The starting design is an antibody Fv that lies across one side of the cell division protein BolA from a Porticoccaceae bacterium, touching its helices, strands and loops. All structures and binding changes here come from computer prediction, not from the lab.

Target sequence: MNQNEINDLLNSNFKNSVIKVTLKDSYCNIFIASDQFKGLSKLKCQQLVYSYISEQIASGSIHAVDLKLMTLQEYRNEDSPK

Starting design: VH: QVQLVQSGAEVKKPGASVKVSCKASGYTFTDHIMHWVRQAPGQGLEWMGRINAGSGSTKYAPRLQDRVTMTRDTSTSTVYMELSSLRSEDTAVYYCASYGVLTDYWGQGTTVTVSS VL: DVVMTQSPLSLPVTLGQPASISCKSSQSLLDGWDRVNLNWFQQRPGQSPRRLIYQIALRFPGVPDRFSGSGSGTDFTLKISRVEAEDVGVYYCLQLGQEADLFGQGTRLEIK

Co-folded model of the target and the binder:
Amino acid sequence: MNQNEINDLLNSNFKNSVIKVTLKDSYCNIFIASDQFKGLSKLKCQQLVYSYISEQIASGSIHAVDLKLMTLQEYRNEDSPK
Amino acid sequence: QVQLVQSGAEVKKPGASVKVSCKASGYTFTDHIMHWVRQAPGQGLEWMGRINAGSGSTKYAPRLQDRVTMTRDTSTSTVYMELSSLRSEDTAVYYCASYGVLTDYWGQGTTVTVSS
Amino acid sequence: DVVMTQSPLSLPVTLGQPASISCKSSQSLLDGWDRVNLNWFQQRPGQSPRRLIYQIALRFPGVPDRFSGSGSGTDFTLKISRVEAEDVGVYYCLQLGQEADLFGQGTRLEIK
């Protein structure tokens, strides 16, 4: 499994969203800004992401996942040059 | 059906090296990460490092990186952990484990005793 | 270096009563990121460890629903709603990481 495959899978499930995926040494970082997170607790946002990549995490090819999840409005509020 | 079978117990003197093997069966060996975790008598679990069975890429705990080497042989589905310059505090049970997000396979453990 | 700190280290509990174990990361793992790869393991006397909870709050297959996990950021909790005799053992949190996996020191749960 490579990061383009994960990225494509997430893009198909998170429409009109900002998605960034890196996969290095089986460690996966996933950033998503999406209106699908509106009204969800942090835990439920995480569970939603996992529901879309469940086959990949079950395969054993991904050691660990870190998430950075926010709404599109939160993203616009944070979208300043770092 | 998944099994991780480790080599037998070892008794070593200080300054020696030990090489513990872990043979995997029941899954596609090269798709998984293999970890080594040790436990000194009466103590907690200590992560030693991991090896990607497919690529051979390793990460080691900083405390051990100068003394530990992990290798694998894809033809025998076996991972090896070698610990050099042994000390009495290296006396422990050594486990191989294949765990990631949703996997949890553990070997039976290998007791390594370091005594003069 | 990041350290995972558990409390308490020793937890005597009366059968049928709840138990709660805390796990805290010494470094904010948050540079805006959530550490979701926080796990809880159980090691019964004389056995290899086994997974109870993955990704903070999800029960591993076959784990009874009296076990639950929660938390975010640097603070995580394992709860047992009603302790049973087979729950005796040592409980570890584990953070899966890019460079290293990090175990907590362990919490020994005993029936008093």
């Amino acid at each position: 499994m490579n990061q383009n495959e994960i990225n494509d899978l997430l893009n198909s499930n998170f429409k009109n969203s900002v998605i960034k995926v890196t996969l290095k040494d089986s460690y996966c970082n996933i950033f998503i800004a999406s209106d699908q997170f509106k009204g969800l607790s942090k835990l439920k946002c995480q569970q939603l992401v996992y529901s879309y990549i469940s086959e990949q995490i079950a395969s054993g090819s991904i050691h660990a996942v870190d998430l950075k999840l926010m709404t599109l409005q939160e993203y616009r509020n944070e979208d300043s040059p770092k | 059906q998944v099994q991780l079978v480790q080599s037998g117990a070892e008794v070593k003197k200080p300054g020696a090296s030990v090489k513990v093997s872990c043979k995997a069966s029941g899954y596609t060996f090269t798709d998984h990460i293999m970890h080594w975790v040790r436990q000194a008598p009466g103590q907690g679990l200590e992560w030693m490092g991991r090896i990607n069975a497919g690529s051979g890429s390793t990460k080691y705990a900083p405390r051990l990186q100068d003394r530990v080497t992990m290798t694998r042989d894809t033809s025998t589905s076996t991972v090896y952990m070698e610990l050099s310059s042994l000390r009495s505090e290296d006396t422990a049970v050594y486990y191989c484990a294949s765990y990631g997000v949703l996997t949890d396979y553990w070997g039976q453990g290998t007791t390594v005793t370091v005594s003069s | 270096d990041v350290v995972m700190t558990q409390s308490p280290l020793s937890l005597p509990v009366t059968l049928g009563q709840p138990a709660s174990i805390s796990c805290k990361s010494s470094q904010s793992l948050l540079d805006g990121w959530d550490r979701v790869n926080l796990n809880w393991f159980q090691q019964r006397p004389g056995q290899s460890p086994r997974r109870l909870i993955y990704q903070i709050a999800l029960r591993f297959p076959g784990v009874p629903d009296r076990f639950s996990g929660s938390g975010s950021g640097t603070d995580f909790t394992l709860k047992i709603s009603r302790v049973e005799a087979e729950d005796v053992g040592v409980y570890y949190c584990l953070q899966l990481g890019q460079e290293a996996d990090l175990f907590g020191q362990g919490t020994r749960l005993e029936i008093k």

Binder residues carry H: or L: for the heavy or light chain and are numbered sequentially along each, while unprefixed residues belong to the target. CDR-L1 lies along the strand holding Asp66, Leu67 and Lys68, and CDR-L2 meets the helix bearing Gln47 and Tyr50. The heavy chain covers the loops around Ser26 and His63. This design is the first parent sequence, and any mutant that beats the parent takes its place.

The first mutant combines H:Ile33Val, H:Gly100Asp and L:Gly97Arg. The isoleucine rests on Ser26, and both glycines skim His63. If tested, this mutant should come out far behind the parent sequence. The model cannot place it reliably, perhaps because charged side chains crowd spaces that glycine left open.

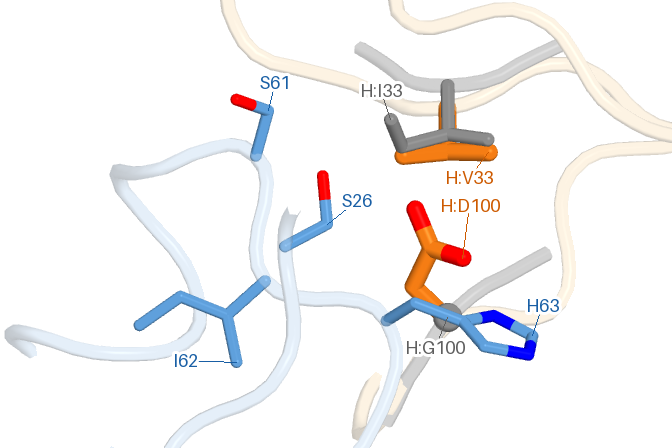
H:Gly100Asp and H:Ile33Val near Ser26, Ile62 and His63, with old side chains gray, new ones orange and target residues blue. The close-ups each come from a single predicted structure, whose polar contacts are dashed; a bond that most other predictions lack is treated as absent in the text.

Next come L:Asp34Phe, L:Arg35Ala and L:Gln55Glu. The old residues form salt bridges with Lys42 and Asp66 and a hydrogen bond to Tyr50, respectively. Carrying these replacements, the binder is predicted to be much weaker. No dependable pose emerges, and losing both charge pairs at once is a plausible cause.

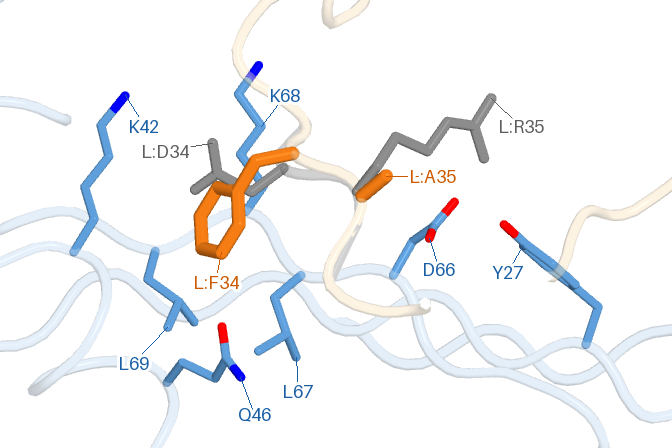
L:Asp34Phe and L:Arg35Ala beside Lys42, Asp66 and Leu67.

L:Gly32Trp, L:Asp34Asn and L:Asn37Tyr all fall in CDR-L1. The glycine grazes Lys68, the aspartate pairs with Lys42, and the asparagine hydrogen-bonds to Tyr27 and Asp66. Modelled with the target, this mutant seems a far weaker binder. Its placement is uncertain, but two new aromatic rings may overfill a closely fitted loop.

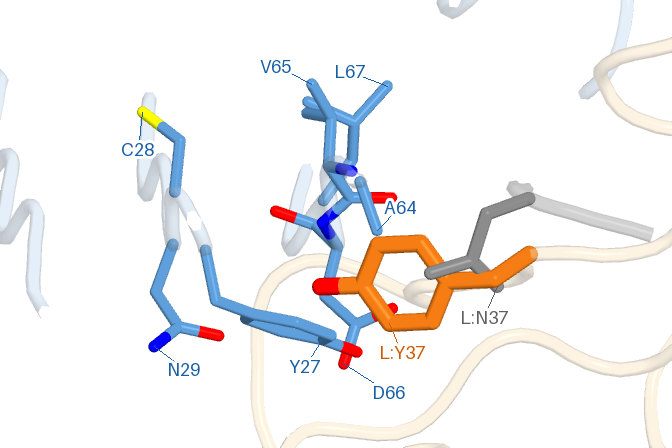
L:Asn37Tyr near Tyr27, Ala64 and Asp66, with the mutant laid onto the parent's pose.

In CDR-L3, L:Leu96Asp and L:Gly97Leu replace a leucine lying against His63 and Ala64 and the glycine next door. All told, the mutant is expected to bind more weakly. It finds no trustworthy position, possibly because burying a carboxylate in place of leucine is costly.

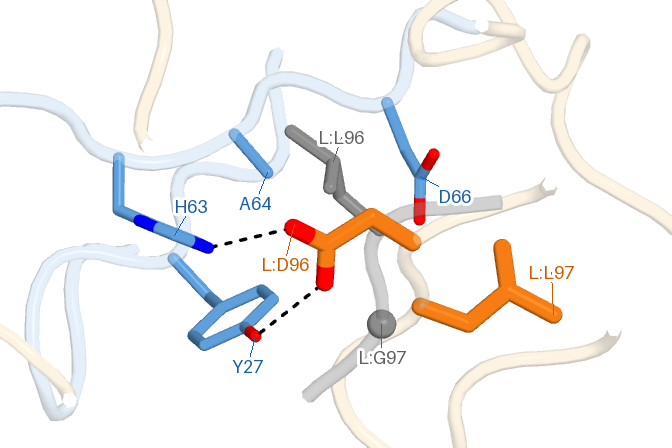
L:Leu96Asp and L:Gly97Leu with Tyr27, His63 and Ala64.

H:His35Thr, H:Asn52Phe and L:Leu96Ile alter a histidine that brushes His63, an asparagine hydrogen-bonded to Ser26, and that same leucine. In a test, this mutant should finish ahead, and it becomes the parent sequence. H:Phe52 lies across Asp25 and Ser26, L:Ile96 stays on His63, and H:Thr35 remains marginal. H:Ile33 shifts onto Tyr27 and His63, and H:His32 gains a hydrogen bond to the Gly60 backbone, while L:Arg35 loses its salt bridge. Better packing around these loops may explain the gain, though no single replacement can claim it.

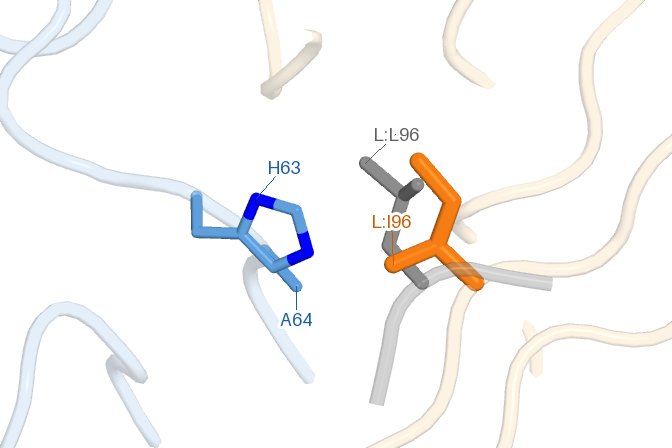
L:Leu96Ile next to His63 and Ala64.

H:Ser57Lys and H:Leu102Phe change a serine at the fringe of Asp25 and a leucine sitting on Ile57 and Ala58. With both, the binder is predicted to be weaker than its parent. The lysine makes a salt bridge with Asp25 and the phenylalanine also reaches Ser54, but H:His32 leaves Gly60 and H:Phe52 leaves Ser26. The longer side chains may unseat their neighbours.

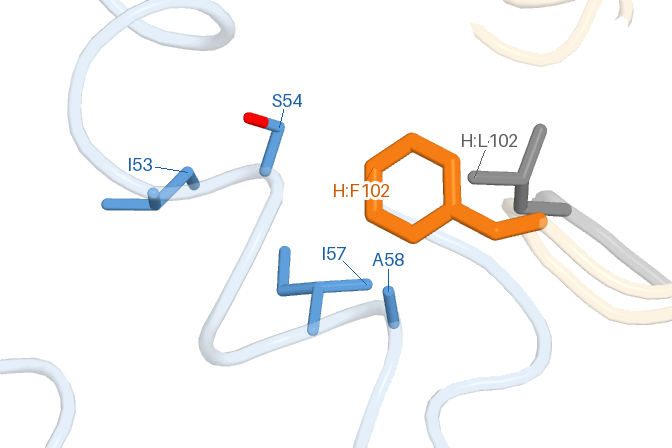
H:Leu102Phe against Ser54, Ile57 and Ala58.

H:Thr35Glu and L:Gly32Trp replace small residues that lightly touch His63 and Lys68, respectively. The modelled mutant appears to bind far more weakly. No credible complex results, so either an enclosed charge or the bulky indole could be responsible.

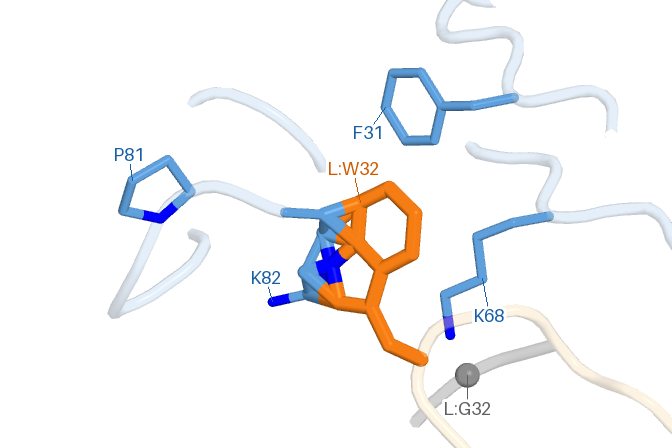
L:Gly32Trp near Phe31 and Lys68.

The next mutant carries H:Ile33Phe, H:Arg50Asn and L:Asp34Asn. The isoleucine contacts Tyr27 and His63, the arginine hydrogen-bonds to Tyr27, and the aspartate bridges to Lys42. Overall, predicted binding falls sharply. The pose is unresolved, and disturbing both the Tyr27 patch and the Lys42 pairing may be too much.

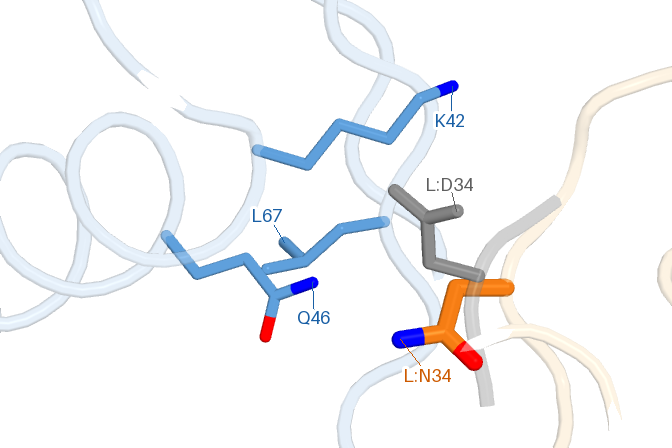
L:Asp34Asn with Lys42, Gln46 and Leu67.

H:Val101Leu and L:Val36Ser replace two valines, the first nestled against Ile57, Ile62 and Ala64, the second against Gln46 and Leu67. If tested, the mutant should come out about level, so the parent stays. The leucine packs only on Ile57 but hydrogen-bonds through its backbone to Ile62 and His63. The serine loses touch with the target, while L:Arg35 regains Asp66. Gains and losses may cancel.

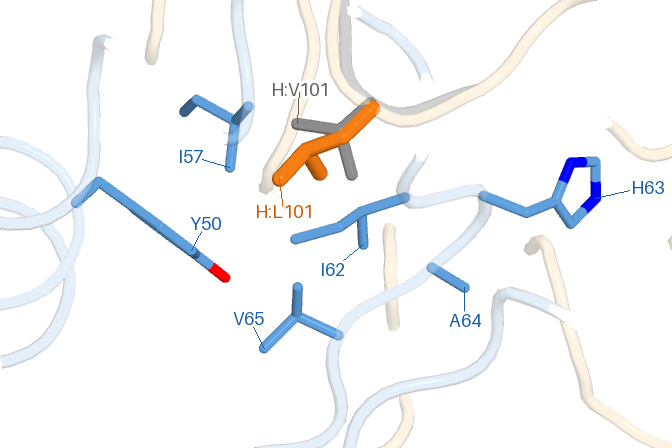
H:Val101Leu among Ile57, Ile62, His63 and Ala64.

H:Thr35Arg and L:Leu29Phe change the threonine near His63 and a leucine with no lasting target contact. Carrying them, the binder is expected to be weaker. The arginine hydrogen-bonds to His63, but H:Tyr99 stops packing there, and the phenylalanine finds no partner. The new bond may not repay the displaced packing.

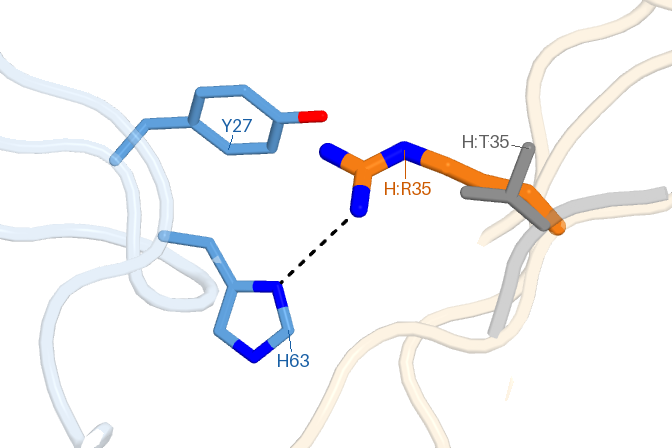
H:Thr35Arg near Tyr27 and His63.

L:Gly32Ser and L:Trp33Phe affect the glycine by Lys68 and a tryptophan spread over Asn29 to Phe31 and Asp66 to Lys68. In the model, this looks like a weaker binder. The serine still only grazes Lys68, and the phenylalanine keeps Lys68 alone. The smaller ring probably cannot span both strands as the indole does.

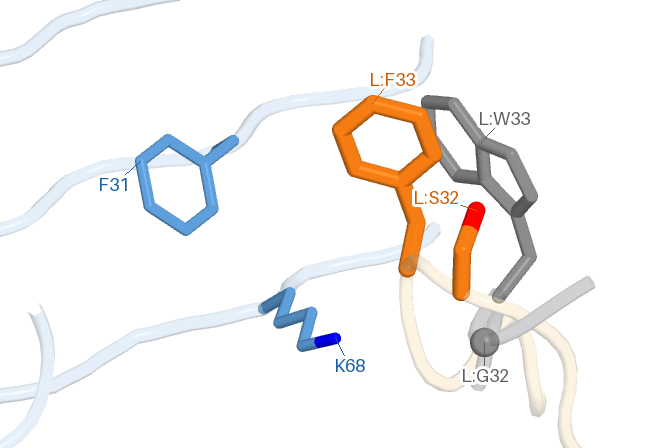
L:Trp33Phe and L:Gly32Ser beside Phe31 and Lys68, with the parent laid onto the mutant's pose.

L:Leu29Lys and L:Leu58Gly remove two leucines, the first clear of the target and the second resting on Gln47 and Tyr50. Taken together, they are predicted to strengthen binding, and this becomes the parent sequence. The contacts do not explain why: the glycine gives up its hold on the helix, and the lysine sits near the like-charged Lys42.

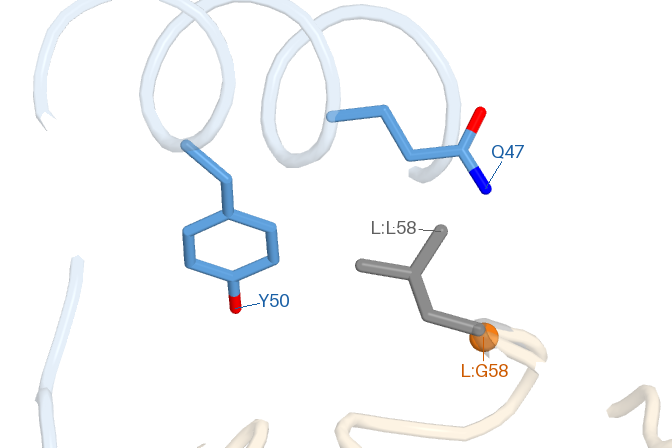
L:Leu58Gly opposite Gln47 and Tyr50.

H:Ser55Gly, H:Thr103Tyr and L:Asp101Pro replace a serine hydrogen-bonded to Asp25, a threonine on Gly60 and an aspartate at the edge of His63. Put to a test, the mutant should trail its parent by a wide margin. The glycine and proline make no stable contact, and the tyrosine lies on Ser61. H:His32 loses Gly60, and L:Asp31 loses its backbone hydrogen bond to Lys68, suggesting a disturbance across both chains.

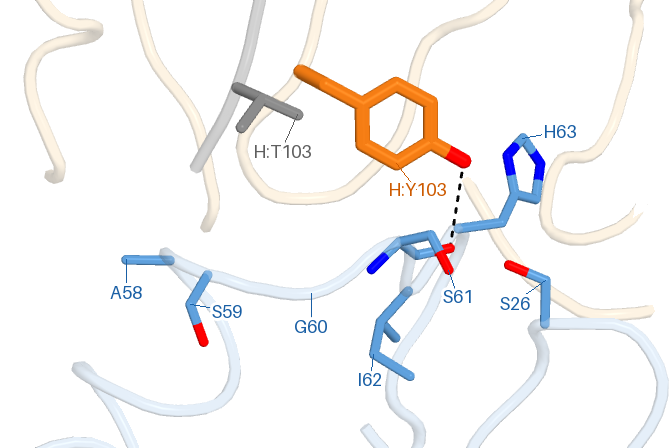
H:Thr103Tyr by Gly60 and Ser61.

L:Asp34Asn and L:Arg35Gly alter the aspartate that pairs with Lys42 and bonds to the Leu67 backbone, plus an arginine now free of the target. With these, the binder is predicted to be weaker. The asparagine hydrogen-bonds to the Lys42 backbone and touches Leu69, but both original bonds are gone. L:Trp33 also slips off Asn29 and Ile30. Every mutant lacking L:Asp34 has fallen behind, which suggests it anchors the loop, although it is never replaced alone.

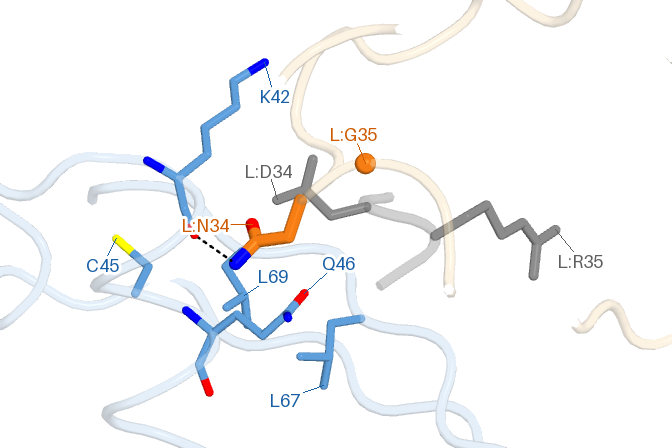
L:Asp34Asn and L:Arg35Gly near Lys42, Leu67 and Leu69, with the parent laid onto the mutant's pose.

L:Ile56Trp and L:Gly97Ala enlarge residues that just reach Gln46 and Tyr27, respectively. The modelled complex points to a weaker binder. The tryptophan covers Lys42, Leu43 and Gln46, and the alanine adds little. Meanwhile L:Val36 loses Gln46 and Leu67, and L:Asn37 loses Ala64, so the ring may be levering CDR-L1 away.

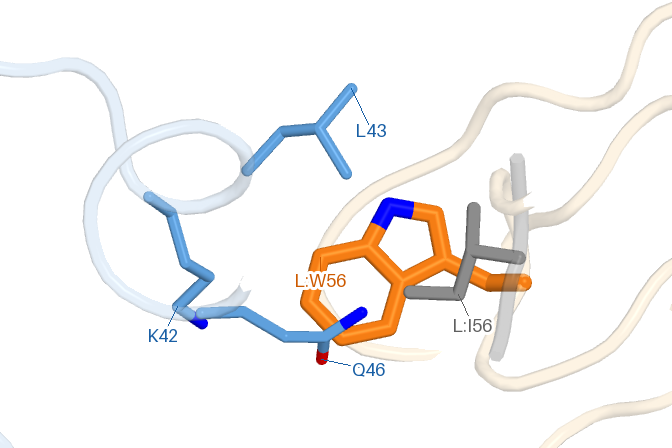
L:Ile56Trp against Lys42, Leu43 and Gln46.

H:His32Tyr and H:Phe52Asn replace the histidine bonded to Gly60 and undo the phenylalanine on Asp25 and Ser26. On balance, the mutant is expected to bind less strongly. The tyrosine bonds to the Ser59 backbone instead, the asparagine bonds to Asp25, and H:Arg50 trades its packing on Tyr27 for a salt bridge with Asp25. These polar gains may be worth less than the packing surrendered.

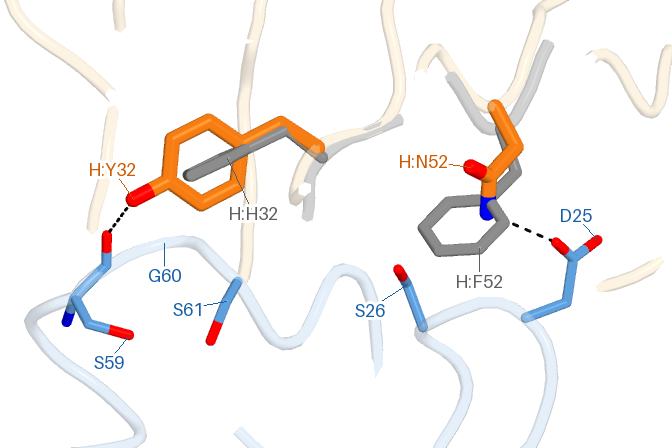
H:His32Tyr and H:Phe52Asn with Asp25, Ser26, Ser59 and Gly60.

The best design overall carries H:His35Thr, H:Asn52Phe, L:Leu96Ile, L:Leu29Lys and L:Leu58Gly. It is predicted to bind far better than the start, with moderate confidence in the modelled interface.

Final design: VH: QVQLVQSGAEVKKPGASVKVSCKASGYTFTDHIMTWVRQAPGQGLEWMGRIFAGSGSTKYAPRLQDRVTMTRDTSTSTVYMELSSLRSEDTAVYYCASYGVLTDYWGQGTTVTVSS VL: DVVMTQSPLSLPVTLGQPASISCKSSQSKLDGWDRVNLNWFQQRPGQSPRRLIYQIAGRFPGVPDRFSGSGSGTDFTLKISRVEAEDVGVYYCLQIGQEADLFGQGTRLEIK

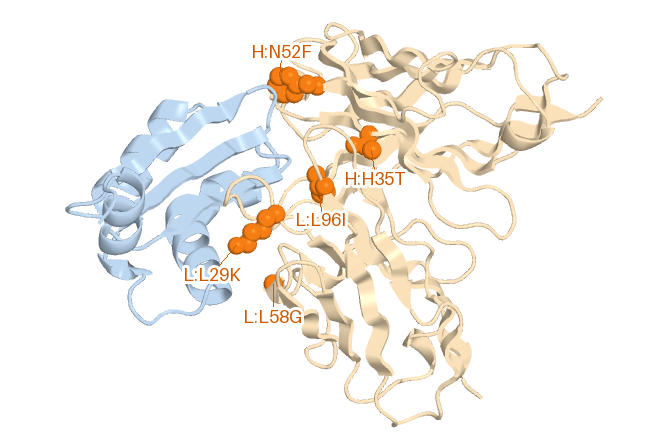
The whole final complex, with the target pale blue, the binder pale orange and side chains that differ from the start as orange spheres.

Against this target, the predictions favor a CDR-L1 with a broad aromatic at L:Trp33 spanning the strands, a carboxylate at L:Asp34 facing Lys42, and a compact amide at L:Asn37 bonding to Val65 and Asp66. Around His63 and Ile57, they favor aliphatic side chains at H:Ile33, L:Ile96, H:Val101 and H:Leu102, with a small neutral residue at H:Thr35. H:His32 and H:Thr103 hold Gly60, H:Phe52 and H:Ser55 meet the Asp25 loop, and L:Gln55 bonds to Tyr50, whereas the leucine at L:58 appears dispensable.

The predictions disfavor new charges around His63, larger residues at L:Gly32 and L:Gly97, and big rings whose new contacts cost existing ones. Because every mutant combines replacements, each of these preferences remains an inference.